# Side-chain swaps in an antibody Fv directed at a probable dihydroneopterin aldolase

A binder at this largely helical site must cover hydrophobic side chains without stranding the charged and polar groups among them, which are costly to remove from water. The target is the probable dihydroneopterin aldolase of Chlamydia muridarum, and the binder is an antibody Fv.

Target sequence: MYRLDVTNFRVWVSIGVSEQERYHKQPILVSVSLVFREEPKVCSTDEISDGICYAALVSLIEQTAANHPCALLERLAKVLLEKLEESLAQFVCKIDLRVSKERPPIPNLLSPVSFSISKEVP

Starting design: VH: EVQLVQSGAEVKKPGASVKVSCKASGYDFARFHVHWVRQAPGQGLEWIGGILLVRGKLFYRRKFQGRVTMTADTSTSTVYMELSSLRSEDTAVYYCARNAVLILALIYWGQGTLVTVSS VL: DVQVTQSPSSLSASVGDRVTITCRSSESILESDTYIDISWYLHKPGKAPQLLIYEINTRASGVPDRFSGSGSGTDFTLTISSLQPEDFATYYCQQHSRYRYTFGQGTKVEIK

This is the structural model for those sequences.
């Protein structure tokens, strides 16, 4: 099994149910796990063009999140998942995605709120 | 490096079919999907459809459904678009194009193939 | 099918002018059930189309910084900050969703 993990990449997004919460961008942590259909060619060639550049992947996540303001964490997760699946369907057979709101506006809630999706890509 | 080379110009009569080829090089052919776009004289760009090679999926614009068939030959790294029941309005330059890793826009384009439908 | 409409259909401009082209999508990127992307292409007669902007505002490799994209919802804009002689061409916006693509009708930028 060949897997690429990006853990807790911070993106700044306009998100929240109320207009006040959406007014200022807030940090969202994005974690992605990509399971490859077969050994990536870069494993044998050591050529940057034969693999998925980590910087390009996080840039895609950041731009997608920034260009698609959402009210709900679940909606943001779905948007990111669909972009990743469509962009990488030729290479990956499974995508695991988690999005976390670091500071939910809920009194006395001390930990982040997270939403996770795991999807097989046939 | 990445190259898409299309077959030559074709002249067809109404009611005939045309099959345009697009030969790929400089990348892992089976890992990318290919799209077809045309431009009739005096008209804009029009997406016809695409083929997703790994998953064997075909996506056709609704107006071409039933007249277009897209196929691939992995042994020759070539995709084909066949358009049947040709009409004079099908006269156009036909392009193949593909995306890149993490970029869904059409970055790489073939040189175009002129198809002329005349009586 | 998503519809994409450009404005204007044509314009005349001089070298050095600021040019703005708009694109309206029939589906909002804010309200759609699926991911929607907007891209911009340049097309000259006898040549293949060239990608300028993808993901609403990201310049493709090798595209000069005088080209910029912006927009949200249903309304999107391509801006050329200072028109150059090589920029006289037809420009297309293109919507993409779930492997399906739709081009606008094009905007021809002509020398005044």

All structures are modelled, and every outcome is a prediction drawn from them rather than a measurement. Numbering is sequential along each chain. Binder residues are marked heavy-chain or light-chain, and each trial starts from, and is compared with, the running best.

Trial 1. Heavy-chain V54T is combined with light-chain Y35W/N57L/S97Y. Heavy-chain Val54 rests against target Arg37 and Gln90, and light-chain Tyr35 against target Thr64, His68, Val79 and Lys83. Light-chain Asn57 hydrogen-bonds to target Asn67, while light-chain Ser97 grazes target Glu86. Predicted affinity is far lower, and the starting design stays. The variant cannot be placed reliably on the target, so contacts cannot identify the responsible swap.

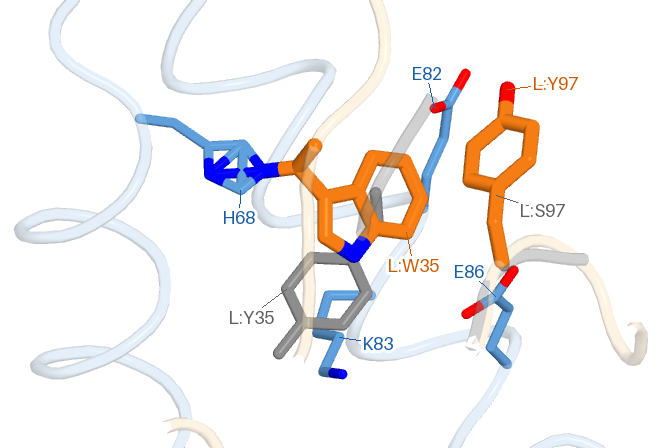
Light-chain Y35W/S97Y, with the old binder laid onto the new pose, showing old side chains in gray, new ones in orange and target His68, Glu82, Lys83 and Glu86 in blue. The close-ups each come from a single predicted structure, whose polar contacts are dashed; the text follows the consensus of the predictions, so the two can differ.

Trial 2. Heavy-chain R31S removes a CDR-H1 arginine that forms a salt bridge with target Glu38 and contacts Phe91 and the Gln90 backbone. The modelled interaction is essentially unchanged, and the swap is dropped. Serine still meets target Gln90 and Phe91, suggesting that the lost salt bridge contributes little.

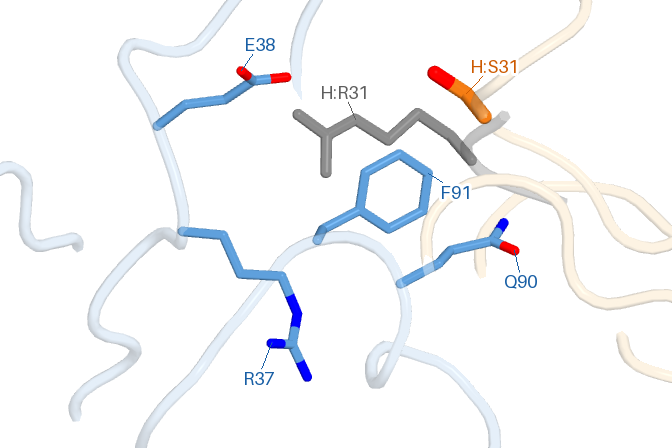
Heavy-chain R31S with target Arg37, Glu38, Gln90 and Phe91.

Trial 3. Heavy-chain R55K/L102F alters a CDR-H2 arginine that sits near target Arg37 and bonds to the Pro122 backbone, and a CDR-H3 leucine lying against target Ala56, Leu57 and Leu88. The predicted gain is large, and both swaps enter the running best. Lysine remains near the like charge, whereas phenylalanine keeps the leucine's partners and adds target Ile52 and Leu60. Fuller coverage of this hydrophobic patch is a likely reason, although this trial does not separate the swaps.

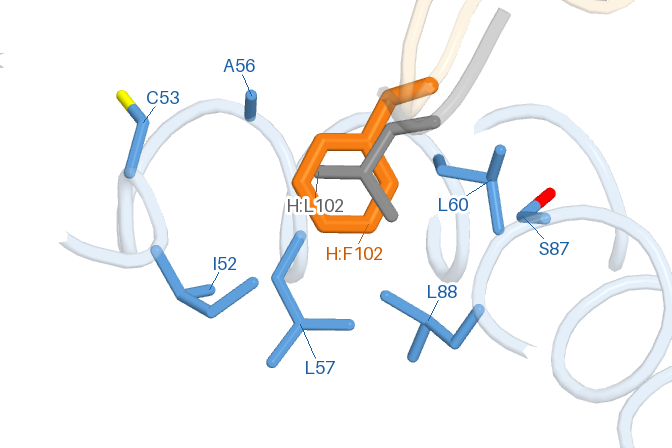
Heavy-chain L102F with target Ile52, Ala56, Leu57, Leu60 and Leu88.

Trial 4. Light-chain T58V replaces a CDR-L2 threonine that only brushes target Gln63. Predicted affinity holds level, leaving the running best as it is. Valine, with a methyl in place of the hydroxyl, sits more snugly against that glutamine, apparently to little effect.

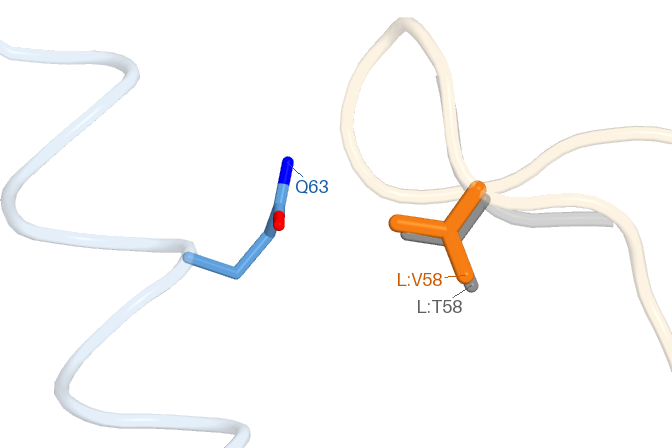
Light-chain T58V with target Gln63.

Trial 5. Heavy-chain I107V shortens a CDR-H3 residue that has no lasting contact with the target. The calculation shows no clear preference, and the swap is not kept. Valine also stays off the target, which probably explains the tolerance.

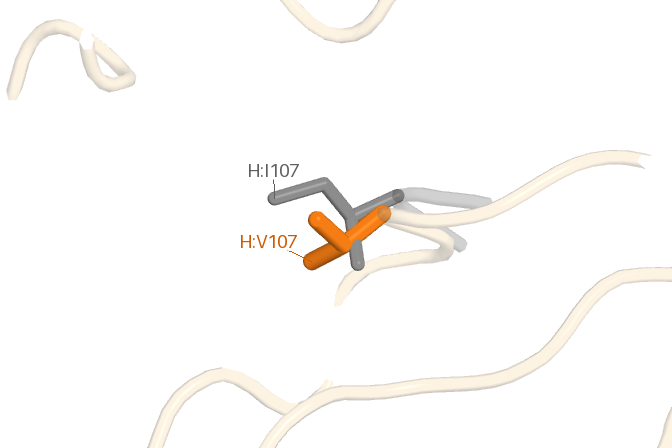
Heavy-chain I107V, with no target residue close enough to draw.

Trial 6. Light-chain I29T/T34R changes CDR-L1, where the isoleucine leans on target His68 and the threonine hydrogen-bonds to target Glu82. The modelled interaction gets weaker, and the pair is discarded. The new threonine scarcely reaches His68, and the arginine skims target Arg75 and Glu82 without forming a salt bridge. Either loosened contact could account for the loss.

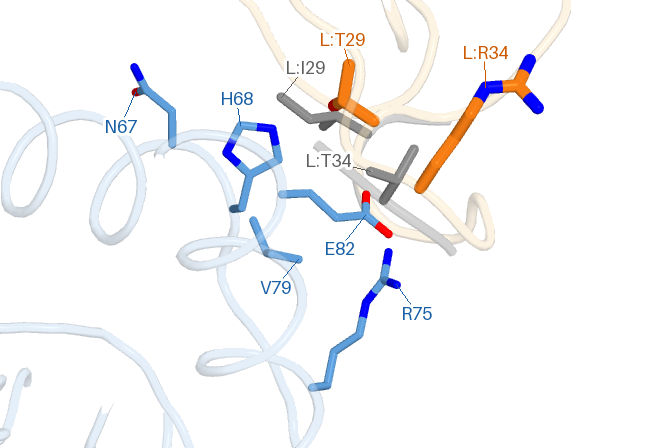
Light-chain I29T/T34R with target His68, Arg75 and Glu82.

Trial 7. Heavy-chain A100E/I107V accompanies light-chain L30I/T58V. Neither heavy-chain residue steadily engages the target; light-chain Leu30 lies against target Pro69, and light-chain Thr58 brushes target Gln63. Predicted affinity is higher, and all four swaps are carried forward. Light-chain Val58 settles against Gln63, light-chain Ile30 grazes target Arg75, and the heavy-chain pair remains out of contact. Both valine swaps are neutral alone, which points to the other swaps or to a combined effect, but the contacts do not explain the gain.

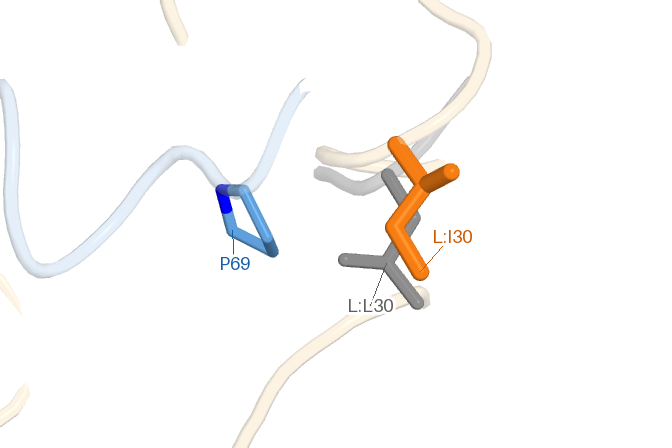
Light-chain L30I with target Pro69.

Trial 8. Heavy-chain F102L restores leucine where the ring touches target Ile52, Ala56, Leu57, Leu60, Ser87 and Leu88. The swap is strongly disfavored by the calculation, so phenylalanine stays. Leucine reaches only Ala56, Leu57 and Leu88. This trial isolates the position, supporting the inference that the broader ring supplies much of the gain in trial 3.

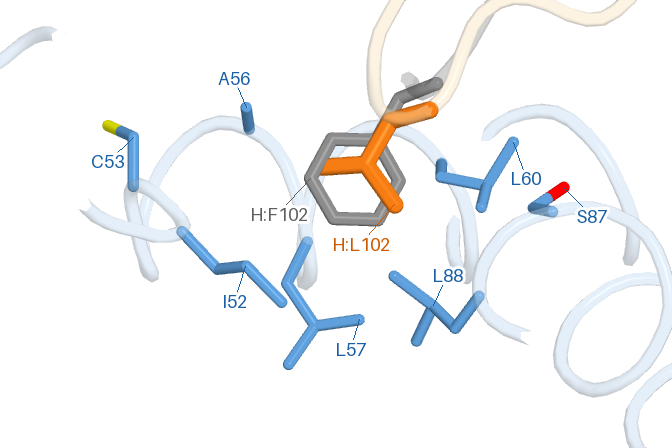
Heavy-chain F102L with target Ile52, Ala56, Leu57, Leu60, Ser87 and Leu88.

Trial 9. Heavy-chain L106F enlarges a CDR-H3 residue lacking any persistent target contact. A slight predicted gain makes this the running best. The ring also stays off the target, while light-chain Asn57 acquires a hydrogen bond to target Gln63. Any benefit is probably indirect, perhaps through loop positioning.

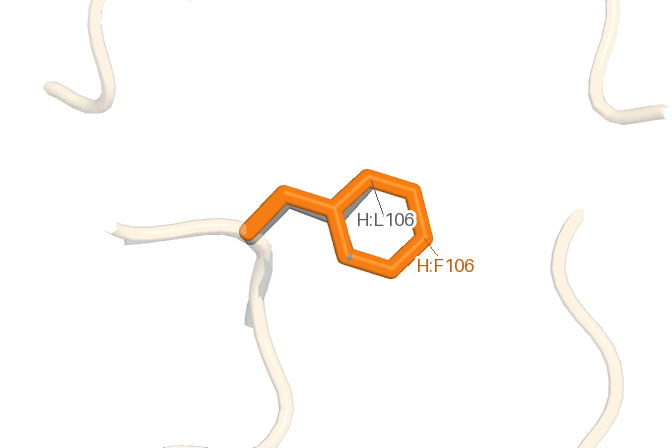
Heavy-chain L106F, with no target residue near enough to show.

Trial 10. Heavy-chain R31H/V54Q joins light-chain I29L/D33Y. The old arginine contacts target Ser49, Gly51, Gln90 and Phe91; the valine, Gln90; the isoleucine, Asn67 and His68; and the aspartate's backbone, Lys78. Predicted affinity is about the same, and none is retained. Histidine gives up Ser49 and Gly51 and leucine gives up Asn67, while glutamine adds target Arg37 and tyrosine lies along Lys78. Small gains and losses may cancel.

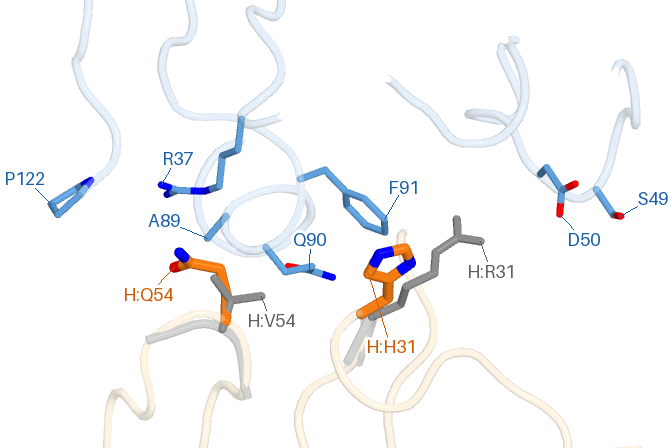
Heavy-chain R31H/V54Q with target Arg37, Ser49, Gln90 and Phe91.

Trial 11. In heavy-chain A30T/H33F/K57R/V101P, the outgoing alanine grazes target Gln90, histidine meets Glu86, lysine has no steady partner and valine rests on Phe91. There is no clear predicted gain or loss, and the running best stands. Threonine and phenylalanine lose touch with the target, arginine forms a salt bridge with target Glu85, and proline keeps Phe91. The new charge pair may offset the lost contacts.

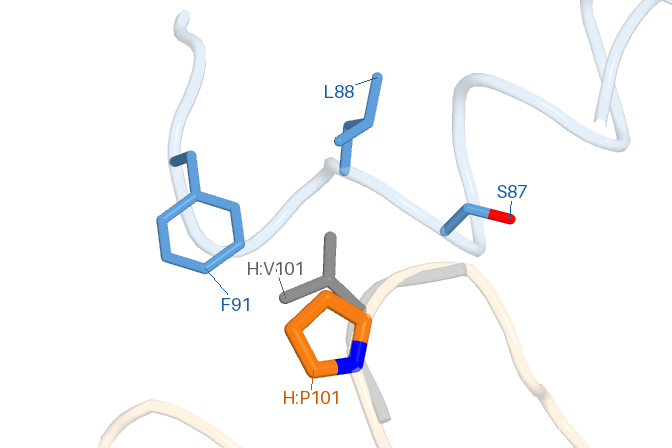
Heavy-chain V101P with target Ser87, Leu88 and Phe91.

Trial 12. Heavy-chain R31I comes with light-chain E31W/D37E/R98N. Heavy-chain Arg31 has the partners given in trial 10, and light-chain Glu31 skims target Arg75. Light-chain Asp37 and Arg98 form salt bridges with target Lys83 and Glu82, respectively. The modelled interaction gets much weaker, and the set is dropped. Isoleucine keeps target Gln90 and Phe91, tryptophan meets Ala71 and glutamate preserves the Lys83 bridge, but asparagine loses Glu82. Heavy-chain Phe102 also slips off target Ile52 and Ser87. The broken bridge and disturbed packing are plausible causes, though no swap is isolated.

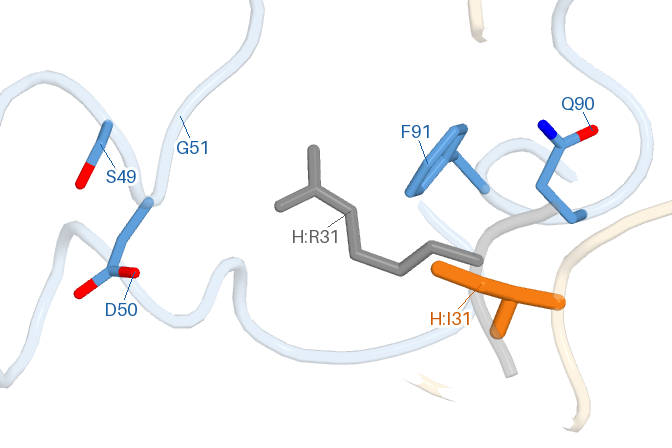
Heavy-chain R31I with target Ser49, Gly51, Gln90 and Phe91.

Trial 13. Heavy-chain R31V alone replaces the arginine that bonds to the backbone of target Ser49 and Gly51 and meets Gln90 and Phe91. Predicted affinity hardly moves, and arginine stays. Valine retains only Phe91, so the hydrogen bonds appear dispensable, and the similar isoleucine seems an unlikely main cause of the loss in trial 12.

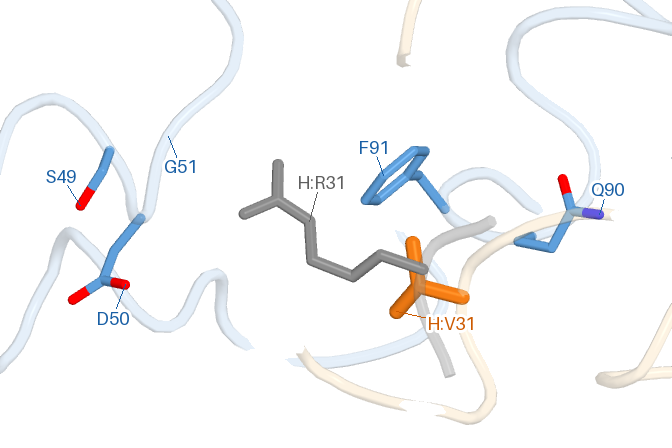
Heavy-chain R31V with target Ser49, Gly51, Gln90 and Phe91.

Trial 14. Heavy-chain V101L/F102L changes the valine beside target Phe91 and the ring covering the patch around target Leu57. A predicted loss follows, and the running best is kept. Heavy-chain Leu101 reaches target Ile52 as well as Phe91, while heavy-chain Leu102 covers target Ala56, Leu57, Leu60 and Leu88. The larger neighbour may compensate in part, but the leucines apparently cannot replace the ring.

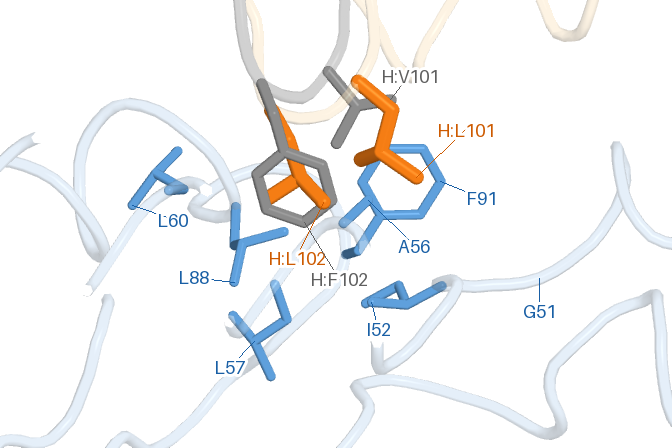
Heavy-chain V101L/F102L with target Ile52, Ala56, Leu57, Leu60, Leu88 and Phe91.

The best design overall comes from trial 9 and carries heavy-chain R55K/A100E/L102F/L106F/I107V and light-chain L30I/T58V. Its predicted affinity is far higher than that of the starting design, and its interface is modelled with confidence.

Final design: VH: EVQLVQSGAEVKKPGASVKVSCKASGYDFARFHVHWVRQAPGQGLEWIGGILLVKGKLFYRRKFQGRVTMTADTSTSTVYMELSSLRSEDTAVYYCARNEVFILAFVYWGQGTLVTVSS VL: DVQVTQSPSSLSASVGDRVTITCRSSESIIESDTYIDISWYLHKPGKAPQLLIYEINVRASGVPDRFSGSGSGTDFTLTISSLQPEDFATYYCQQHSRYRYTFGQGTKVEIK

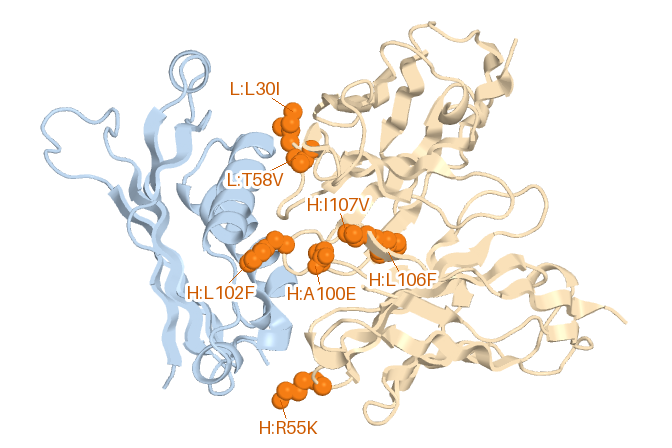
The final complex, with the target in pale blue, the binder in pale orange and side chains that differ from the start as orange spheres.

The predictions most clearly favor a broad aromatic side chain at heavy-chain position 102, where phenylalanine spans target Ile52, Ala56, Leu57, Leu60 and Leu88. Less certainly, because the evidence comes from combined swaps, they favor keeping light-chain Ile29 and Tyr35 against target His68, and giving target Glu82 a short hydrogen-bonding partner and a positive one in light-chain Thr34 and Arg98. Heavy-chain position 31 tolerates serine or valine, and phenylalanine is slightly preferred at heavy-chain position 106 despite lacking steady contact. The changes to avoid, by these predictions, are a return to leucine at heavy-chain position 102 and sets of swaps that disturb the light-chain contacts around target His68 and Glu82.